Review of a minibinder against a carrier domain-containing protein

The site on this carrier domain-containing protein posed a mixed chemical problem. Its largely helical surface placed valine, leucine, isoleucine and methionine beside acidic side chains and a few arginines. A binder had to cover the nonpolar groups while leaving the neighbouring charges paired or exposed to water.

Target sequence: MSTADARARMAELVRNTVAEILPGVPRSAMTGDRHPKDLGADSVDRVEIILALIDRVGVREPMAAFSELPDLDALVDFLLSKEKEGAGHAVRH

Starting minibinder, 82 residues: NRREEREERRRRRRERDERSDKVVERLAKYFRRDARERGLDERELEEEAELFYNEIRPLFEPDAIERVRRAFRAYFRKMLSQ

Folding the sequences together gives this model.
């Protein structure tokens, strides 16, 4: 699988996760330069997004590490990096 | 229309409480799964729950903190009684 394909897959997973928790936000608003707070996510929503992504990707990072990420592009890149580190641990369905 | 305003405020507060309860329930399930994988006993579980709460607390805005704390204590007290 190419790096571009892996990134596209992760970006789609992140957008789907955000859309599930913020159902009123259109996909066209979820550009990579936006933070979930810019999409209307309050702190409870943002924690739910983090929890969902941890579960779906299988990462072992502290939740606080996610709060430092400035936008969706950074979130995608962070998850790609950590997925590679934790791939042997994750259970796929 | 002060009565309608009070009723709407109560409804919005209930909604916020429910969302806080749901996210805390998800946090507790995440924590318990991790604790089970690590083989923590009951004493270790209590200590680790406090550390976990201190880790997640800064993620919440001030207006959510008291609701989250209340829900966390209620859920973890219930969990520990099992």
């Amino acid at each position: 699988m190419s790096t571009a394909d892996a990134r596209a897959r992760m970006a789609e997973l992140v957008r789907n996760t955000v859309a599930e928790i913020l159902p009123g936000v259109p996909r066209s608003a979820m550009t990579g330069d936006r933070h979930p707070k810019d999409l209307g996510a309050d702190s409870v929503d943002r924690v739910e997004i983090i929890l969902a992504l941890i579960d779906r990707v299988g990462v072992r990072e502290p939740m606080a590490a996610f709060s430092e990420l400035p936008d969706l592009d950074a979130l995608v890149d962070f998850l790609l990096s950590k997925e590679k580190e934790g791939a042997g641990h994750a259970v796929r369905h | 229309n002060r009565r309608e305003e009070r009723e709407e405020r109560r409804r919005r507060r209930r909604e916020r409480d429910e969302r806080s309860d749901k996210v805390v329930e998800r946090l507790a399930k995440y924590f318990r799964r991790d604790a089970r994988e690590r083989g923590l006993d009951e004493r270790e579980l209590e200590e680790e729950a406090e550390l976990f709460y201190n880790e997640i607390r800064p993620l919440f805005e001030p207006d959510a903190i008291e609701r989250v704390r209340r829900a966390f204590r209620a859920y973890f007290r219930k969990m520990l009684s099992q």

All structures and binding effects described here were computed and would need testing by experiment. Each candidate was made from the current lead, initially the starting design, and compared with it. Mutations always refer to the binder.

1. Following F60L and E61Y, the binder was predicted to bind far more weakly. In the current lead's loop, Phe60 had covered target Val44 and Val47, while Glu61 had hydrogen-bonded to target Ser43 through its backbone and paired with target Arg46. The candidate had no reliable bound structure, and neither mutation could be blamed alone.

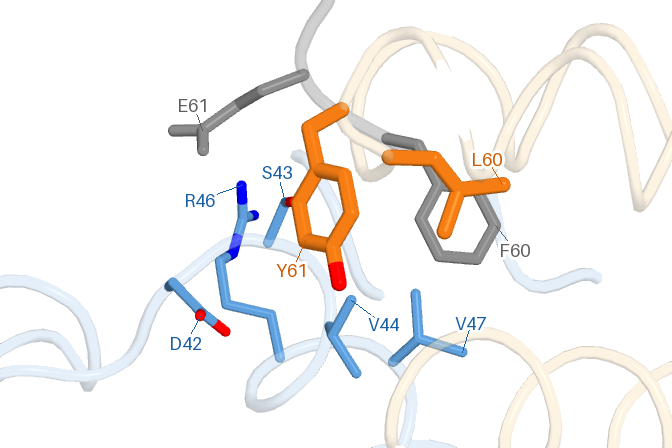
F60L and E61Y near target Ser43, Val44, Arg46 and Val47, with old side chains in gray, new ones in orange and target residues in blue. Each close-up shows one of several predicted models, with close polar atoms joined by dashes; the discussion ignores those that don't recur across predictions.

2. For the R19K and I56L variant, predicted affinity stayed about level, and the lead was unchanged. Lys19, in the binder's first helix, kept arginine's salt bridges to target Asp42 and Asp45, as its shared charge would suggest. In the second helix, Leu56 met target Met63 more fully than isoleucine had, but binder Leu27 lost contact with target Val47.

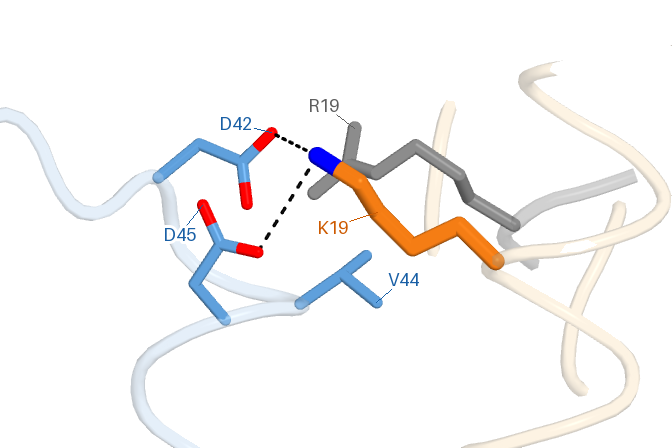
R19K beside target Asp42, Val44 and Asp45.

3. The computed consequence of R19Q, L27A and E37D was greatly weakened binding. No dependable complex emerged. Glutamine removed the charge facing target Asp42 and Asp45, and alanine removed most of a side chain that had rested against target Val47, Leu51 and Met63. Either loss could have mattered, whereas binder Glu37 had made no lasting contact.

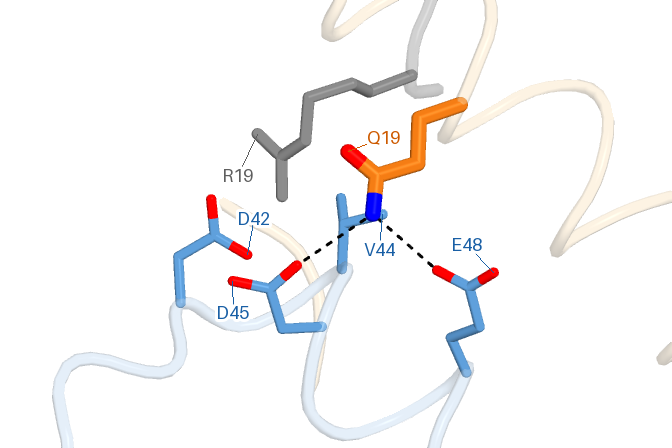
R19Q near target Asp42, Val44, Asp45 and Glu48.

4. According to the prediction, the R19Y, E55K and A64L variant bound far worse than the current lead. Its placement was uncertain. Tyrosine put a neutral ring where arginine had paired with the target's aspartates, and lysine reversed a charge at the edge of target Pro62 and Met63. Binder Ala64, in the third helix, had only grazed target Ser43 and Val44.

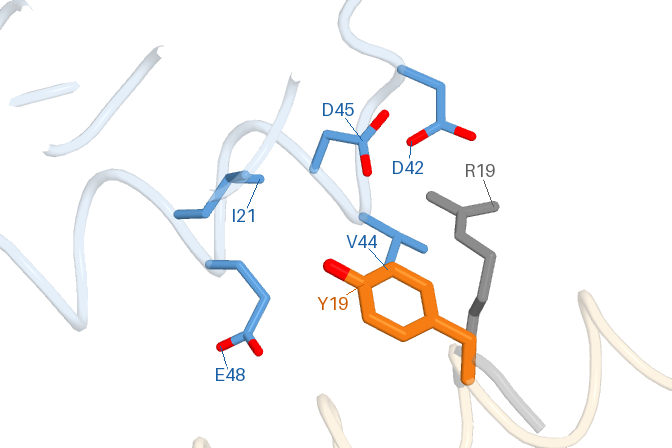
R19Y near target Ile21, Asp42, Val44 and Asp45.

5. Following V23K and E61Q, modelled binding was much weaker. Binder Val23 had nestled against target Val44, Val47 and Glu48, where a long, charged lysine may have fitted poorly. Glutamine also removed the charge paired with target Arg46. Without a trustworthy structure, both explanations remained tentative.

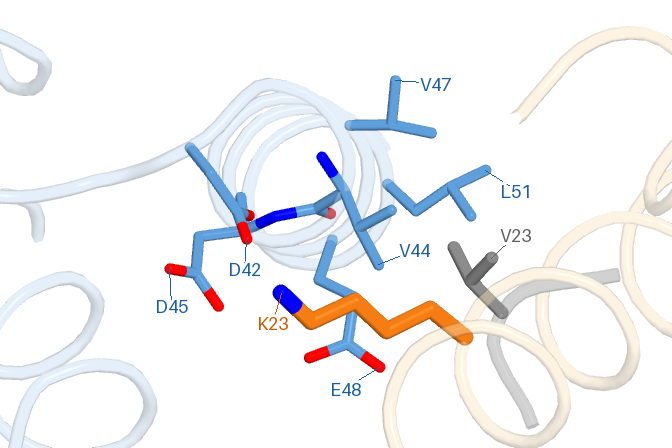
V23K, laid onto the earlier design's pose, among target Val44, Val47, Glu48 and Leu51.

6. For the L27P and E61P variant, computed affinity fell sharply. No bound arrangement was convincing. Proline lacks a backbone amide hydrogen, so it could have disrupted both the first helix, where Leu27 had met the target's nonpolar patch, and the loop's backbone hydrogen bond to target Ser43.

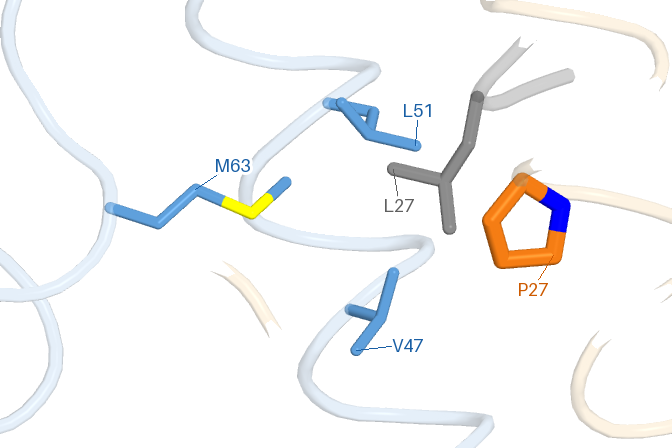
L27P facing target Val47, Leu51 and Met63.

7. The predicted consequence of V23A, L27I and E55M was severely weakened binding. The candidate could not be placed reliably. Binder Val23 and Leu27 had shared target Val47, and shrinking one while changing the other's branching may have spoiled that fit, although both stayed nonpolar. The effect of replacing binder Glu55 could not be separated.

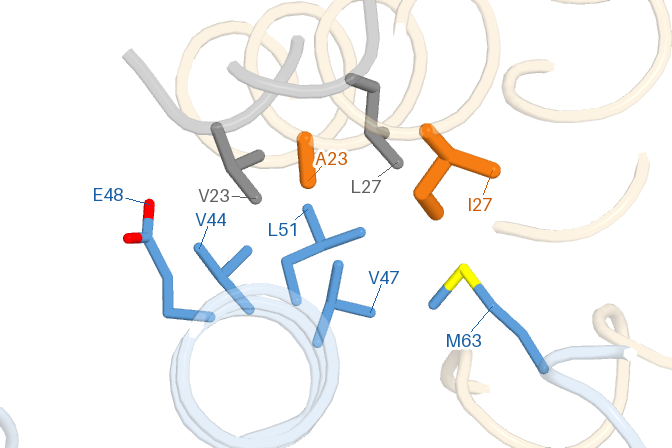
V23A and L27I opposite target Val44, Val47, Leu51 and Met63.

8. According to the prediction, the Y30E and E61K variant bound far worse. Glutamate replaced a ring that had lain against target Leu51, and lysine put a positive charge where the binder had paired with target Arg46. Lost packing and charge repulsion were both plausible, but there was no credible complex in which to check them.

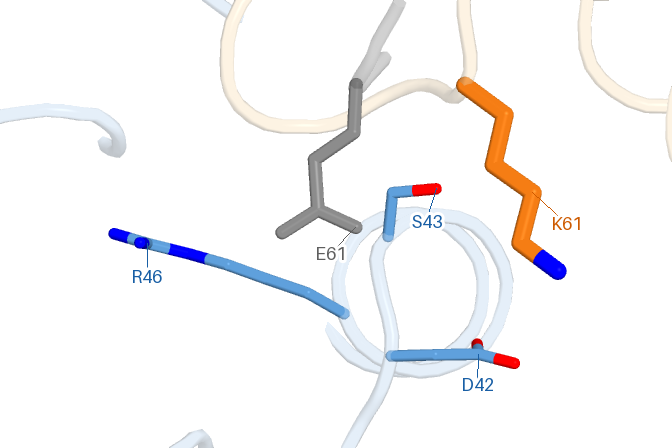
E61K near target Asp42, Ser43 and Arg46.

9. Following R32F, E47R and L59M, the binder was expected to bind more weakly, so the starting design remained the lead. Met59 kept leucine's contacts with target Val47 and Met63 and also reached Ser67. However, binder Leu27 lost target Met63, and binder Glu61 lost its salt bridge to target Arg46. Binder positions 32 and 47 had no persistent target contact before or after, so any effect of theirs was probably indirect.

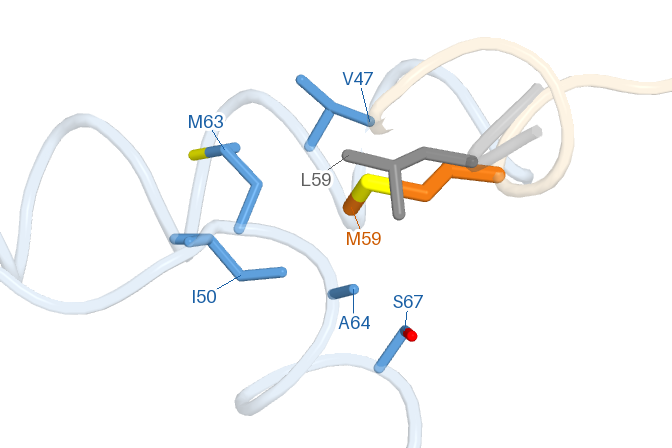
L59M among target Val47, Ile50, Met63 and Ser67.

10. For the L59M and A64L variant, predicted affinity rose, and it became the current lead. Met59 still lay against target Val47 and Met63, and binder Leu64 only brushed the target, as alanine had. The gains appeared elsewhere in the second helix: Glu55 and Ile56 settled against target Met63, and Glu55 hydrogen-bonded to the backbone of target Ala64. This closer seating may have outweighed binder Glu61's loss of its salt bridge to target Arg46 and of its packing and backbone bond to Ser43. Both mutations had appeared in poorer candidates, so neither could take sole credit.

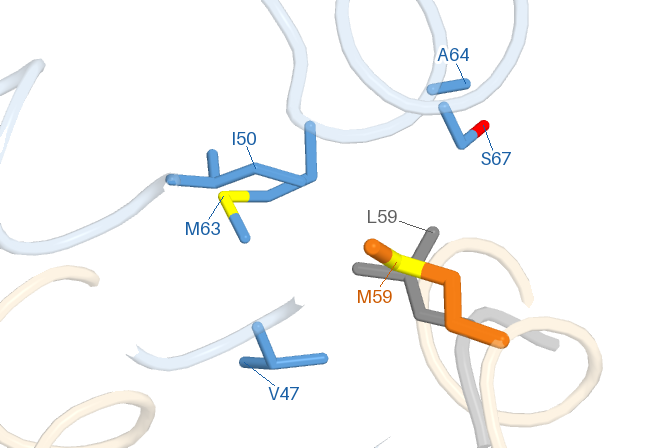
L59M beside target Val47, Met63, Ala64 and Ser67.

11. The computed consequence of R19A, E37L and E61D was roughly preserved binding, and the mutations were not kept. Ala19 gave up the salt bridges to target Asp42 and Asp45, and Leu37 lost the one that Glu37 now made to target Arg60. Binder Arg26 also parted from target Glu48, while Asp61 added a backbone hydrogen bond to target Ser43. Either these ion pairs contributed little, or gains such as the loop's offset them.

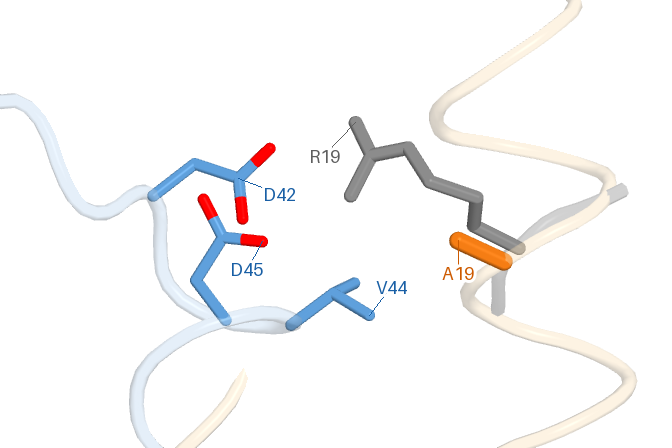
R19A near target Asp42, Val44 and Asp45.

12. According to the prediction, the Y30W, E55L and M59I variant bound far worse than the current lead. Its bound position was unresolved. Leucine could not supply Glu55's hydrogen bonds to the backbone of target Met63 and Ala64. Tryptophan may also have crowded target Leu51 and Ile54, and branched isoleucine may have fitted target Val47 and Met63 less well than methionine.

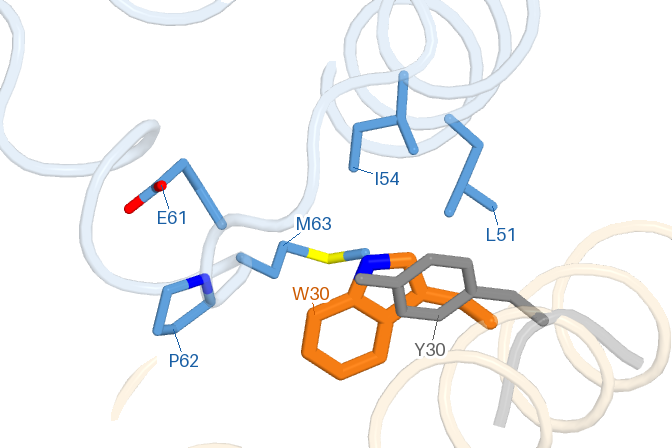
Y30W beside target Leu51, Ile54, Pro62 and Met63.

13. Following R19F and E37I, predicted binding was far weaker. No reliable complex was obtained. The mutations removed the partners of target Asp42, Asp45 and Arg60, but candidate 11 had tolerated the same losses. The bulky ring, isoleucine's lower helix preference or the absence of binder Asp61 might have explained the difference.

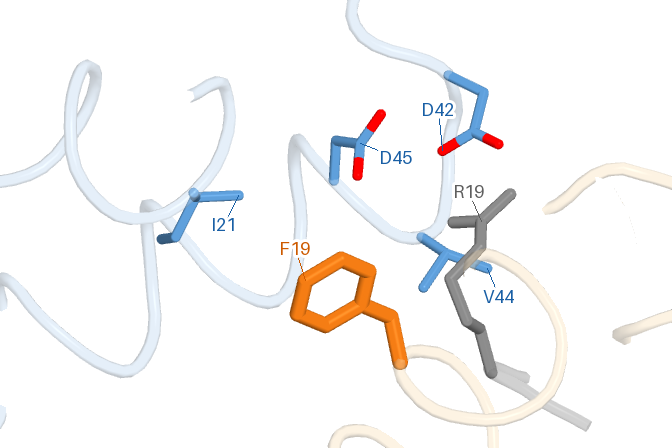
R19F near target Ile21, Asp42, Val44 and Asp45.

14. For the V23I, R33K and I56L variant, modelled affinity fell. Ile23 kept valine's partners, but Lys33 did not maintain arginine's salt bridge to target Asp55. Leu56 drew back from target Met63, the reverse of its behaviour in candidate 2, and binder Met59 lost target Val47. Together, these conservative mutations seemed to loosen the fit.

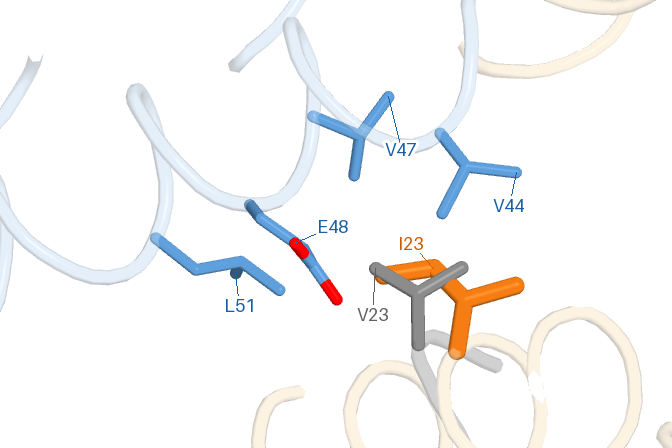
V23I among target Val44, Val47, Glu48 and Leu51.

15. The predicted consequence of F52Q and F60Y was greatly weakened binding. Polar Gln52 abandoned the contact that phenylalanine had made with target Met63. Tyr60 touched target Ser43 and Val44 as well as Val47, but binder Tyr30 lost target Leu51, binder Arg33 lost its salt bridge, and binder Glu55 lost its bond to the backbone of target Met63. Broader contact at the loop apparently did not repay those losses.

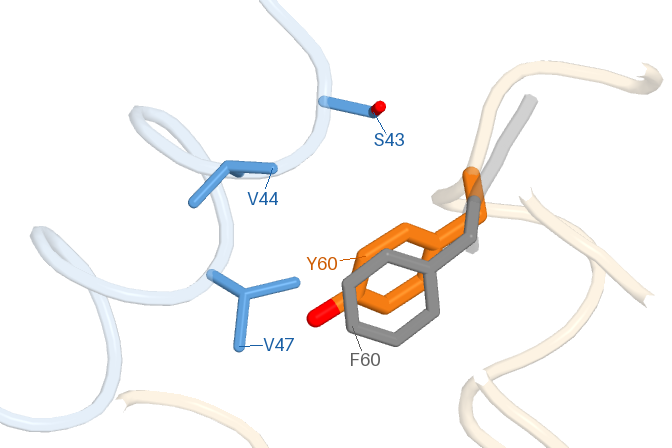
F60Y against target Ser43, Val44 and Val47.

16. According to the prediction, the R19Q and R33T variant bound worse. Gln19 only skimmed the target, and Thr33 made no regular contact, so the salt bridges to target Asp42, Asp45 and Asp55 disappeared. Removing two positive charges opposite this acidic surface probably reduced attraction, although their separate shares were unknown.

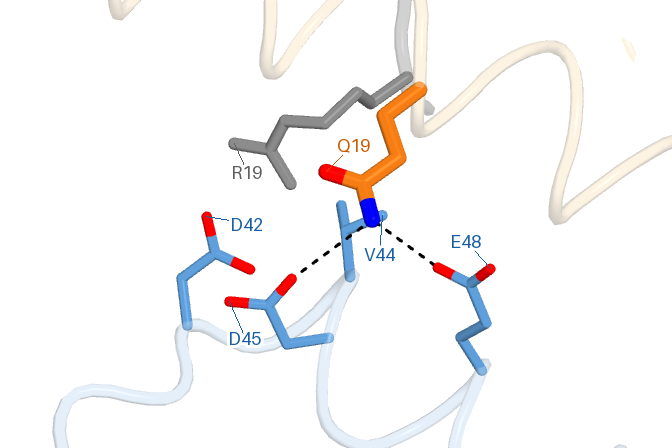
R19Q beside target Asp42, Val44, Asp45 and Glu48.

17. Following R26N and E37W, computed binding was much weaker. Asn26 made a hydrogen bond to target Glu48 in place of arginine's salt bridge, Trp37 lost the pairing with target Arg60, and binder Ile56 slipped off target Met63. Both salt bridges had also vanished in candidate 11, so their loss did not fully explain so large a drop.

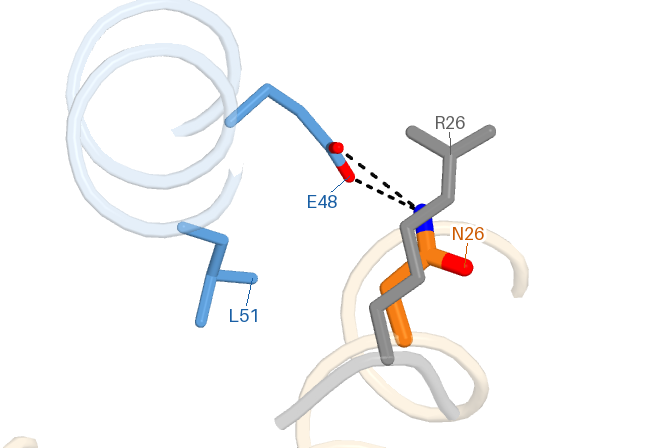
R26N near target Glu48 and Leu51.

18. For the R16L, D34G and E61D variant, predicted affinity rose, and it became the current lead. Asp61 kept the hydrogen bond to target Ser43 and added a backbone bond and packing, suggesting that the shorter acid let the loop sit closer. Leu16 remained on the fringe of target Asp42 and Val44, while Gly34 gave up a salt bridge to target Arg60. The loop offered the clearest structural explanation, but E61D was never tested alone.

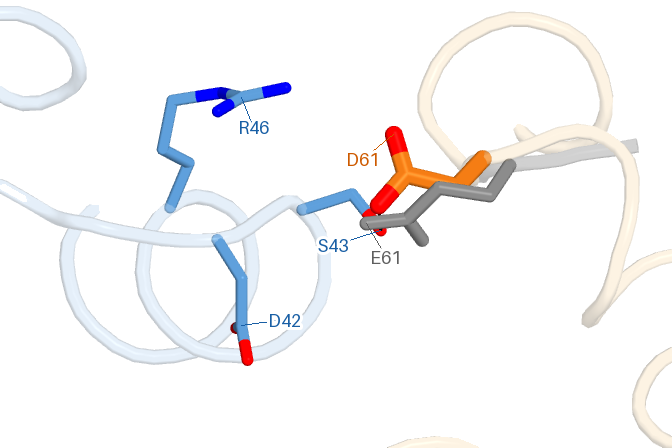
E61D beside target Asp42, Ser43 and Arg46.

19. The modelled consequence of E15L and N54R was essentially preserved binding, and the lead was unchanged. Neither position engaged the target consistently before or after, which probably explained the tolerance. Binder Arg19 gained a contact with target Val44 without evident benefit.

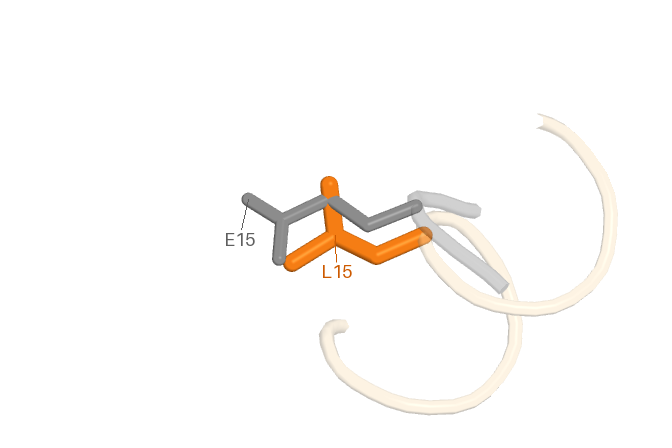
E15L, with no target residue close enough to be drawn.

The best design was candidate 18, which carried R16L, D34G, L59M, E61D and A64L. It was predicted to bind far better than the starting design, and its interface was modelled with confidence.

Final sequence: NRREEREERRRRRRELDERSDKVVERLAKYFRRGARERGLDERELEEEAELFYNEIRPMFDPDLIERVRRAFRAYFRKMLSQ

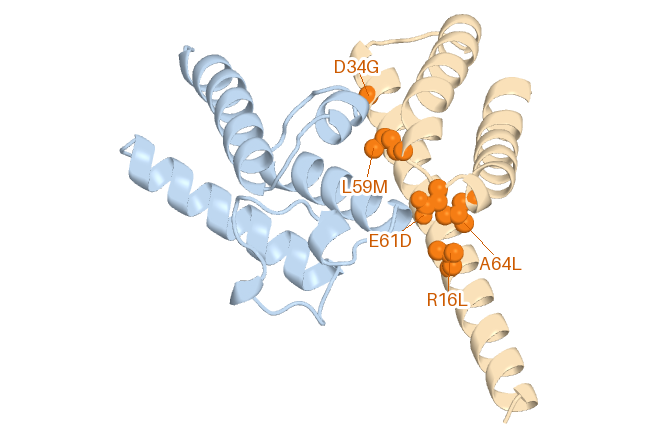
The whole final complex, with the target in pale blue, the binder in pale orange and side chains that differ from the start as orange spheres.

The predictions favored a continuous nonpolar face over target Val44, Val47, Leu51, Ile54 and Met63. The binder's first helix supplied a compact valine at 23, a leucine at 27 and a tyrosine ring at 30. Binder Phe52, Ile56 and the flexible Met59 gathered around target Met63, and the loop's Phe60 covered the target's two valines. Beside this face, the preferred polar anchors were binder Glu55, bonded to the backbone of target Met63 and Ala64, and a short acid at binder position 61, bonded to target Ser43.

Binder Arg19 paired with target Asp42 and Asp45, and binder Glu37 with target Arg60, although one candidate dispensed with both at no net predicted cost. Arginines at binder positions 26 and 33 looked worth retaining, since candidates that replaced them fared worse, even though neither was among the final contacts. The predictions argued against charge, proline or truncation in the nonpolar face, aromatic rings at binder position 19, and loss of the acids at binder positions 55 and 61. Each of these cautions came from combined mutations and remained an inference for any single position.